# Designing a nanobody against a Lentzea CATRA-associated small protein

The target is a CATRA-Associated Small Protein domain-containing protein from Lentzea.

Target sequence: MVTIDPELVRDVAEKIQWFVDGRRTPNVWQRFDSALTAVGAAHGANDAAAMEQVLYELELLSRRVAEKQGQESAEEPPPKVRDRANELVHTLLPDDEQDE

Starting nanobody, numbered sequentially like the target: QVQLVETGGGLVQAGGSLRLSCAASGRTIRNYSIAWFRQAPGTEREFVALINFSGSTYYADSVKGRFVISRDNDKNMAYLQMNSLKSEDTAIYYCGATRNLSAYLNREEKNYDYWGQGTQVTVSS

Backbone model:
């Protein structure tokens, strides 16, 4: 049962990676963490419109981060956020060729 | 199971260039982050460069501006272009592959699932 465009799913996964590769303020991490929850819900429901909405929200958030770069309060991803992101991307991009 | 094989090592004079290749088989690397590490005798493996599955790149301070990591998912390959080589770059170079996202974690060798057998780079003065 596949209703979400694989390219959309990969775009979301790449955006998630972009966030965890940088230093962000605690407020950005909080918003990102909420977006991870929304990605998981959209994926589990095979809801393409919800997934597009979450990608849009992540893109908007990333633009705000880029415009405010250099703020002193930026930090590495909190461990819980990092681990949630990692687990989610493994779900979004399964390892198709393993043992085939 | 991902098999990785490094090629391109050799002897080069200081100031010279080499291009290392990391050929993957068994599985496509398009969802993997790929890194180069190096190990000189008597030391632990040291992070050199990382390219994540989205294409973003990261480098150790000691090689920044001199080395360029790249990938070609269609050929299932990753590369390390090494310019302005110094004697301190002498080491066995290893490529590794991981599904972990975080560039912060992927600087640590323990977070890699697959490794090649390495290729020797020797830089003479």
């Amino acid at each position: 049962m596949v209703t979400i465009d694989p390219e959309l799913v990969r775009d979301v996964a790449e955006k998630i990676q972009w966030f965890v590769d940088g230093r962000r303020t605690p407020n950005v991490w909080q918003r990102f963490d909420s977006a991870l929850t929304a990605v998981g819900a959209a994926h589990g429901a095979n809801d393409a419109a919800a997934m597009e909405q979450v990608l849009y929200e992540l893109e908007l958030l990333s633009r705000r981060v880029a415009e405010k770069q250099g703020q002193e309060s930026a930090e590495e991803p909190p461990p819980k956020v990092r681990d949630r992101a990692n687990e989610l991307v493994h779900t979004l991009l399964p390892d198709d060729e393993q043992d085939e | 199971q991902v098999q990785l094989v490094e090629t391109g090592g050799g002897l080069v004079q200081a100031g010279g260039s080499l291009r290392l290749s990391c050929a993957a088989s068994g599985r496509t690397i398009r969802n993997y982050s790929i890194a180069w590490f190096r190990q000189a005798p008597g030391t632990e493996r040291e992070f050199v460069a990382l390219i994540n599955f989205s294409g973003s790149t990261y480098y150790a301070d000691s090689v920044k501006g001199r080395f360029v990591i790249s990938r070609d998912n269609d050929k299932n390959m990753a590369y390390l272009q090494m310019n302005s080589l110094k004697s301190e770059d002498t080491a066995i170079y290893y490529c590794g592959a991981t599904r972990n996202l975080s560039a912060y974690l992927n600087r640590e060798e323990k977070n890699y699932d697959y490794w090649g057998q390495g290729t020797q780079v020797t830089v003479s003065s």

Nothing here has been measured: every structure and every effect on binding is a prediction.

## The CDR3 and CDR2 loops

The first design, Tyr104Lys in the nanobody's CDR3, leaves predicted affinity about the same. The tyrosine lies against target Asp21, Gly22, Glu76 and Pro77, whereas lysine only grazes Glu76. That packing seems dispensable, and the starting sequence remains the best design so far.

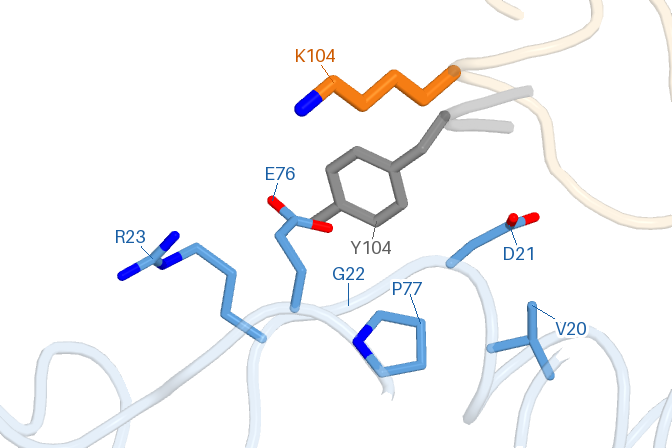
Tyr104Lys near target Asp21, Gly22, Glu76 and Pro77, with the old side chain in gray, the new one in orange and target residues in blue. Only one of the repeated predictions is pictured each time, with dashes for its possible hydrogen bonds; the text follows the consensus of the predictions, so the two can differ.

Leu101Phe, also in CDR3, is predicted to weaken binding. Leucine nestles among target Gln17, Val20, Ala85, Asn86 and Val89, while its backbone hydrogen-bonds to Gln17 and Asn86. Phenylalanine preserves those bonds but packs against only Gln17 and Val89. A broad, flat ring probably fits this helical surface less well than a branched chain, so leucine stays.

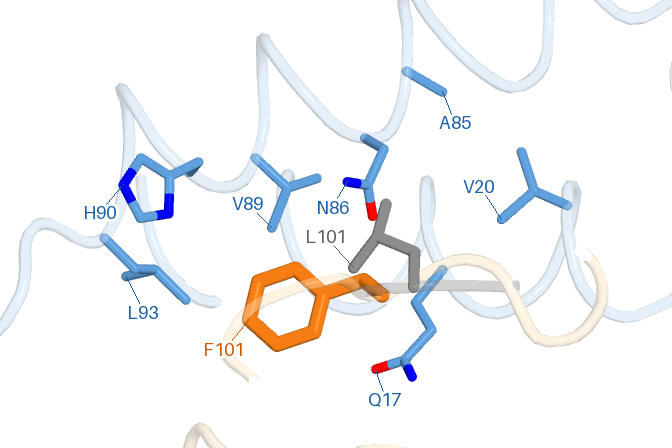
Leu101Phe among target Gln17, Val20, Ala85, Asn86 and Val89.

In CDR2, Ser54Phe makes little difference to predicted affinity and is not kept. Serine touches target Glu14 and hydrogen-bonds to Gln17. The ring gives up the bonding and spreads over Arg10, Ala13, Glu14 and Gln17, while the nanobody's neighboring Phe53 loses its hold on Arg10, Ala13 and Glu14. The two rings may simply be trading the same surface.

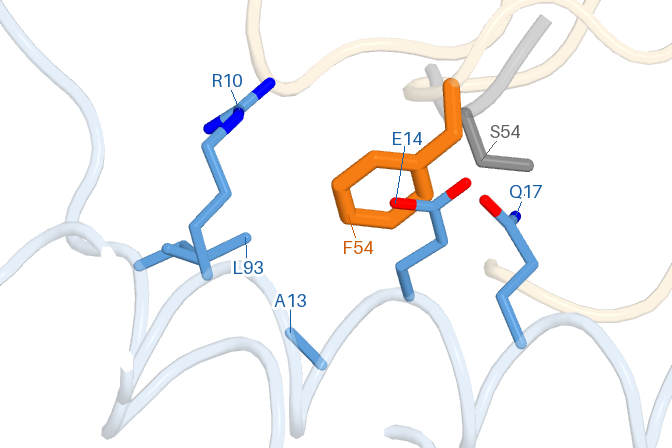
Ser54Phe beside target Arg10, Ala13, Glu14 and Gln17.

Arg30Gln + Leu101Ser + Ala103Tyr is strongly disfavored by the calculation, which finds no reliable way to place the nanobody. Originally, Arg30 in CDR1 bonds through its backbone to target Arg10, despite their like charges, and the Ala103 backbone bonds to target Asp21. Shrinking Leu101 to a polar serine plausibly removes important hydrophobic packing, but the three mutations cannot be judged separately.

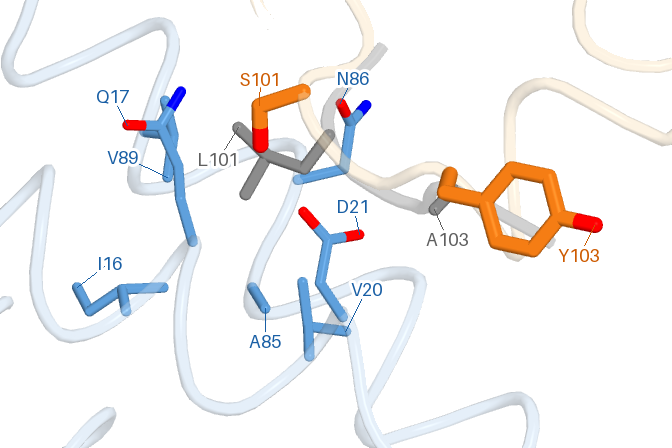
Leu101Ser and Ala103Tyr near target Gln17, Val20, Asp21 and Val89.

Predicted affinity falls sharply with Phe53Lys + Ser54Asp + Leu101Ser, and the binding arrangement is again uncertain. Phe53 normally covers target Ala13, Glu14, Gln17, Val89 and Leu93. This design replaces both that ring and Leu101 with polar side chains and puts an acid near target Glu14. Any of these could contribute, and none is carried forward.

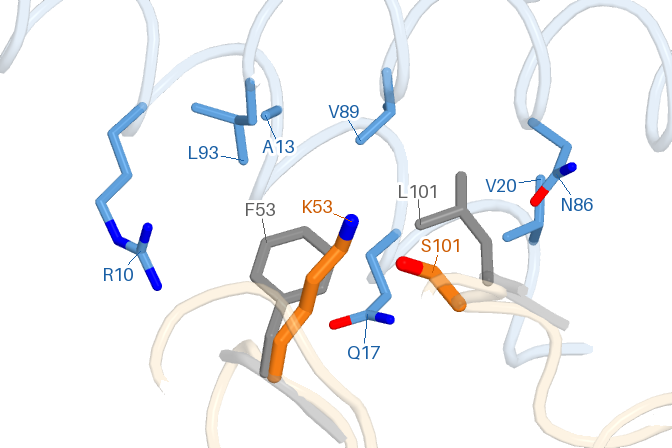
Leu101Ser and Phe53Lys laid onto the earlier design's pose, near target Ala13, Gln17, Val89 and Leu93.

## Around the target's acidic tail

Arg99Leu, in CDR3, is predicted to bind much more weakly. Arginine rests against target His90, hydrogen-bonds to the Leu93 backbone and forms a salt bridge with Asp95. No trustworthy complex emerges with leucine, whose side chain can supply neither the charge nor the hydrogen bond.

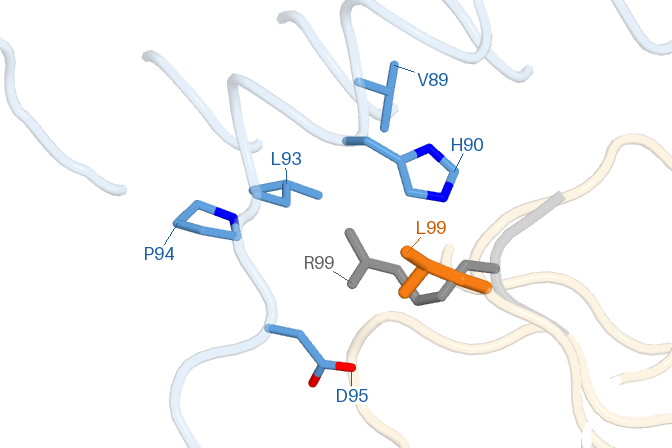
Arg99Leu laid onto the earlier design's pose, beside target His90, Leu93 and Asp95.

With Arg99Tyr, predicted affinity is also far lower, and the model cannot settle on a complex. Tyrosine offers bulk and a hydroxyl, but these appear to be no substitute for arginine's flexible reach and positively charged, hydrogen-bonding tip. Arg99 stays.

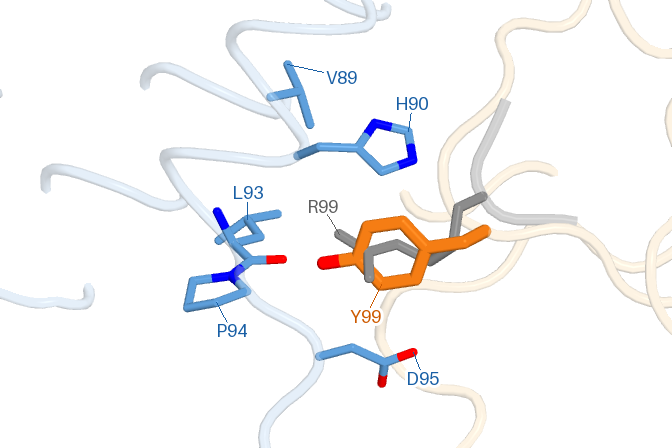
Arg99Tyr laid onto the earlier design's pose, beside target His90, Leu93 and Asp95.

The calculation is essentially indifferent to Gly26Tyr in CDR1. Glycine has no consistent contact with the target here, and tyrosine merely brushes Gln98 in the tail. A large side chain at the rim probably buries too little to matter, and the glycine is retained.

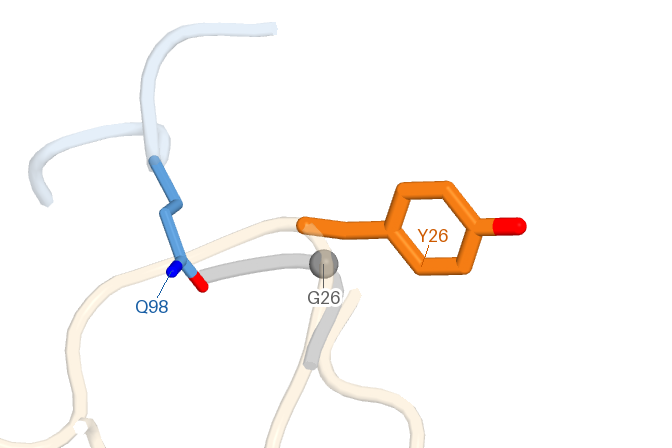
Gly26Tyr near target Gln98.

## Along the helices

Tyr58Phe, in CDR2, is predicted to bind more tightly and becomes the best design so far. Tyrosine both packs against target Asp21 and hydrogen-bonds to it, while phenylalanine keeps just the packing. Losing a bond does not explain the gain. One possibility is that the hydroxyl's bond never repays the cost of shedding its water.

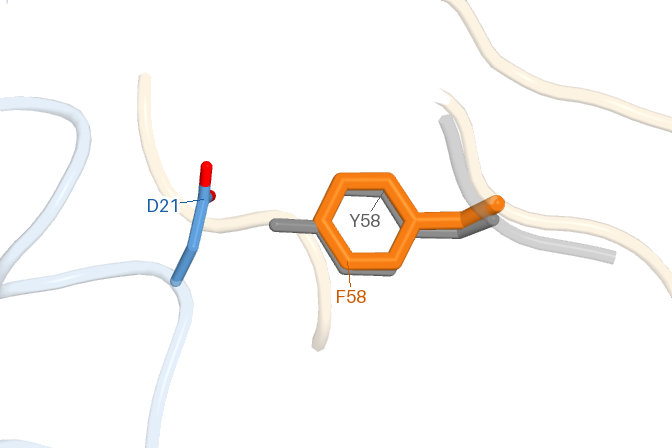
Tyr58Phe next to target Asp21.

On this new background, Leu101Ile leaves predicted affinity roughly level and is not adopted. Isoleucine reproduces leucine's backbone bonds and its packing against target Gln17, Val20, Ala85, Asn86 and Val89. The site seems to accept either branched aliphatic shape, in contrast to the aromatic ring.

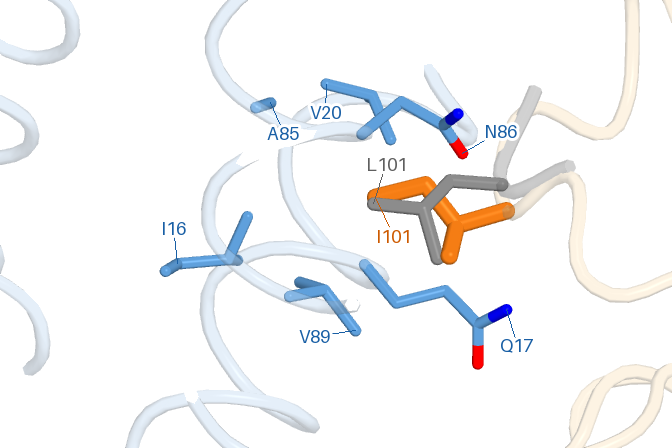
Leu101Ile among target Gln17, Val20, Ala85, Asn86 and Val89.

## CDR1 and the edges of the interface

Tyr32Glu, in CDR1, is disfavored by the calculation. Tyrosine packs against target Asp95 and hydrogen-bonds to it. Glutamate does neither and brings its own negative charge close to that aspartate. Repulsion is the likely cost, so the mutation is dropped.

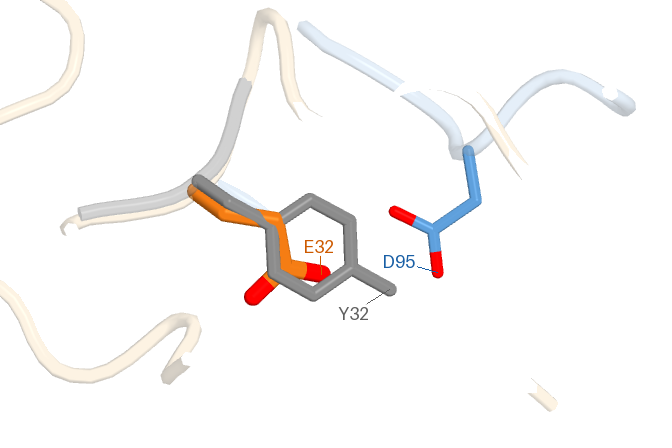
Tyr32Glu facing target Asp95.

Arg27Ile + Leu101Phe + Leu105Trp is predicted to weaken binding greatly. In CDR1, position 27 loses its salt bridge and packing with target Asp95. In CDR3, Phe101 keeps the leucine's packing partners but lacks the backbone bonds to Gln17 and Asn86. Position 105 leaves target Arg82, and the tryptophan takes over the Gly22, Glu76 and Pro77 surface from the nanobody's Tyr104. Leu101Phe was already unfavorable alone, but the share of each mutation here is unknown.

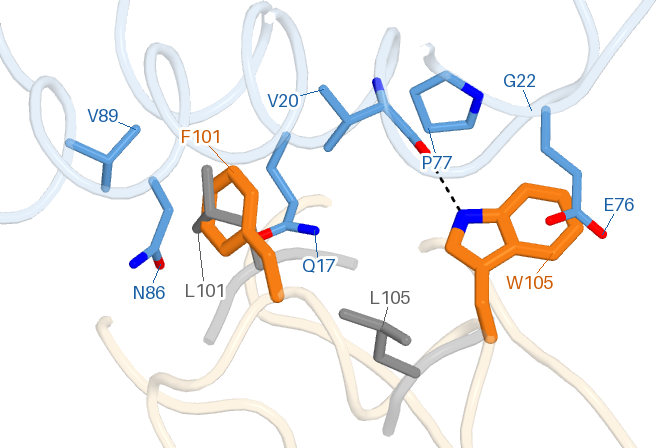
Leu101Phe and Leu105Trp near target Gln17, Val20, Gly22, Glu76 and Pro77.

Predicted affinity hardly moves with Tyr104Ser. In the best design so far, Tyr104 hydrogen-bonds to the backbone of target Asp21 and Arg23 as well as packing nearby, whereas serine makes no lasting contact. The mutation is not kept, but together with the lysine result it suggests that this well-connected tyrosine contributes little.

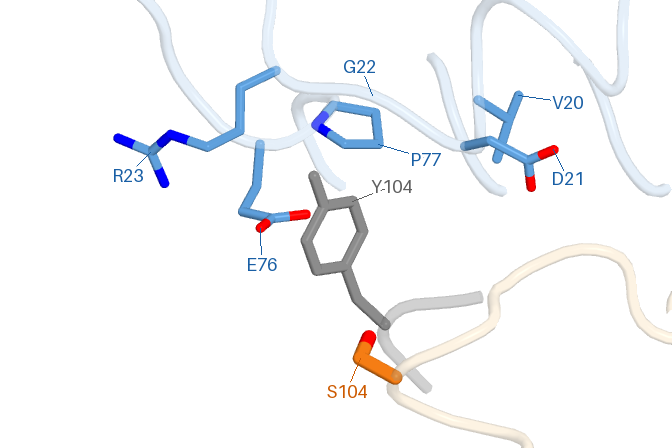
Tyr104Ser near target Asp21, Gly22, Arg23, Glu76 and Pro77.

## The Glu14–Asp21 stretch

Ser54Asp, this time alone, lowers predicted affinity steeply and leaves the nanobody without a dependable placement. The serine it replaces sits against target Glu14, on a helix that also carries Asp21. Since the much larger phenylalanine was tolerated, negative charge is a likelier problem than size. This mutation may also have been enough to spoil the earlier triple that contained it.

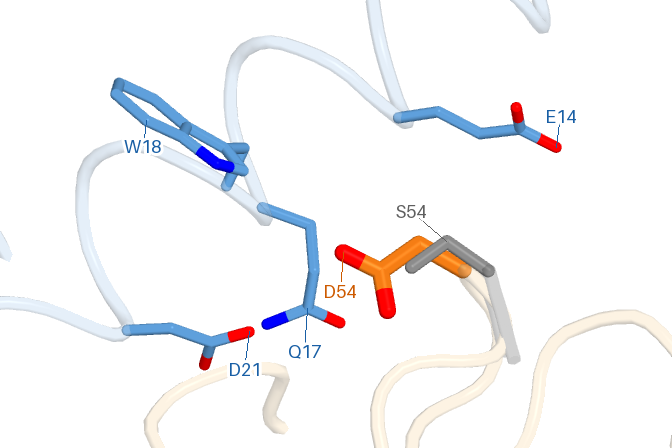
Ser54Asp laid onto the earlier design's pose, near target Glu14, Gln17 and Asp21.

Ser56Arg + Arg99Tyr + Tyr104Arg is predicted to bind far more weakly, with no credible complex to inspect. Ser56 in CDR2 only skims target Asp21, and Tyr104 has proved replaceable, but Arg99Tyr alone was already very damaging. Losing that arginine's grip on target His90, Leu93 and Asp95 could account for the result. The two new arginines do not rescue it, and their individual effects remain unknown.

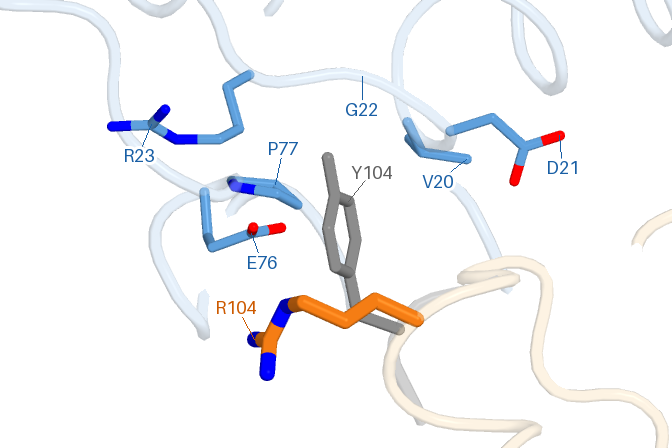
Tyr104Arg near target Asp21, Gly22, Glu76 and Pro77.

Predicted affinity rises with Ser54Thr, which joins Tyr58Phe in the best design so far. Where serine rests only on target Glu14, threonine reaches both Glu14 and Gln17. Its extra methyl group probably improves the fit without adding charge or crowding the site. The gain comes even though the nanobody's Tyr32 loses its hydrogen bond to target Asp95 and Tyr104 slips off Asp21 and Gly22.

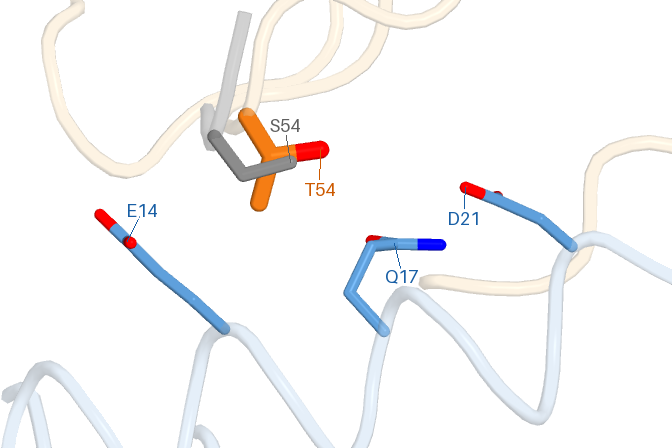
Ser54Thr against target Glu14 and Gln17.

## CDR1 between Arg10 and Asp95

Tyr32Lys is neither favored nor disfavored by the calculation, and tyrosine stays. The ring now only grazes target Asp95, while lysine forms a salt bridge with it. However, the nanobody's Arg27 stops packing against that same aspartate, which may offset the gain. Position 32 thus tolerates a positive charge better than a negative one, without profiting from it.

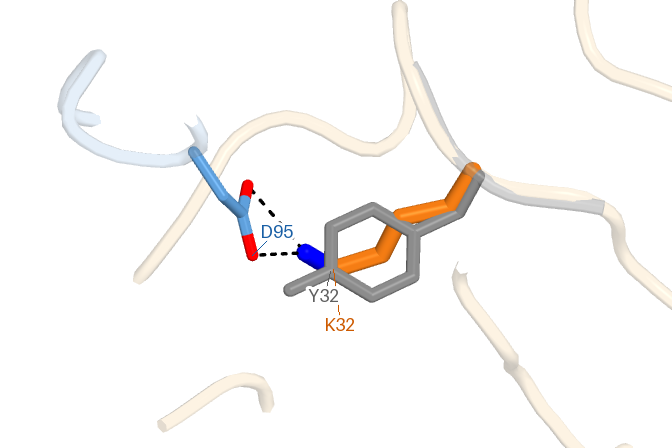
Tyr32Lys facing target Asp95.

For Asn31Leu, predicted affinity is much lower. Asparagine hydrogen-bonds to target Arg10 and packs against Leu93, and leucine keeps only the packing. The nanobody also loses the backbone bond from Arg30 to target Arg10 and the salt bridge from Arg99 to target Asp95. The amide therefore seems to help position the surrounding loops, a job that a similarly sized hydrocarbon cannot do. Asn31 is retained.

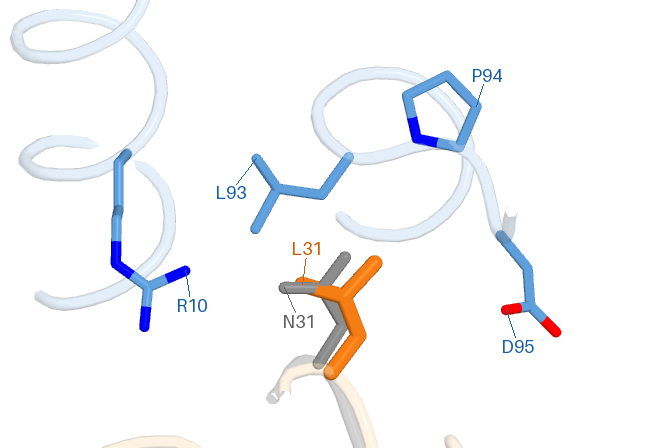
Asn31Leu between target Arg10 and Leu93.

## Where CDR2 and CDR3 meet Gln17

Asn52Leu + Asn100Gln + Leu101Ile is predicted to strengthen binding, and all three mutations are kept. In CDR2, Leu52 still packs against target Gln17 but gives up asparagine's hydrogen bond to Asp21. In CDR3, Gln100 loses the bond to target Asn86 and only lightly touches Asn86 and His90. Ile101 holds the same backbone bonds and regains Val20, which leucine no longer touches in the Thr54 design. Farther away, the nanobody's Asn31 and Tyr32 gain hydrogen bonds to the target's Pro94 backbone and Asp95, respectively. No single mutation can take the credit, especially as Leu101Ile alone was neutral in an earlier design.

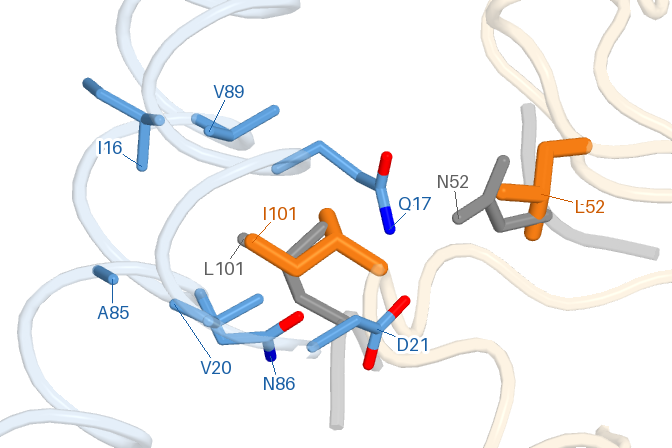
Leu101Ile and Asn52Leu near target Gln17, Val20, Asp21 and Val89.

## What this target wants from a binder

The best design overall carries Asn52Leu + Ser54Thr + Tyr58Phe + Asn100Gln + Leu101Ile. It is predicted to bind far more tightly than the starting nanobody, and its interface is modelled with confidence.

Final sequence: QVQLVETGGGLVQAGGSLRLSCAASGRTIRNYSIAWFRQAPGTEREFVALILFTGSTFYADSVKGRFVISRDNDKNMAYLQMNSLKSEDTAIYYCGATRQISAYLNREEKNYDYWGQGTQVTVSS

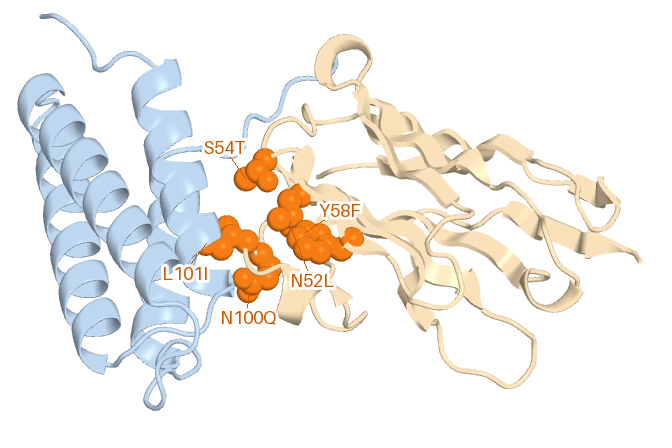
The whole final complex, with the target in pale blue, the nanobody in pale orange and side chains that differ from the start as orange spheres.

The predictions favor a hydrophobic center on the target's helices. Nanobody position 101 suits leucine or isoleucine, packed around target Val20, Ala85 and Val89, with its backbone bonded to Gln17 and Asn86. Phenylalanine is disfavored there. Phe53 covers the adjoining Val89 and Leu93, although it was never changed alone.

Beside that center, the predictions favor arginine at nanobody position 99, reaching target His90 and the Leu93 backbone, and asparagine at position 31, bonding to target Arg10. Leucine at either position is predicted to be very costly, as is tyrosine at 99. Arg27 pairs with the target's acidic tail, though its contribution was not isolated.

Along the target's Glu14–Asp21 stretch, the calculation prefers a small, neutral threonine at nanobody position 54 and phenylalanine over tyrosine at 58. It disfavors acids at 54 and 32, which face target Glu14 and Asp95. Changes at the peripheral positions 26 and 104 make little predicted difference. Overall, the predictions favor keeping the polar anchors, refining the packing in small steps and steering negative charge away from the target's acids.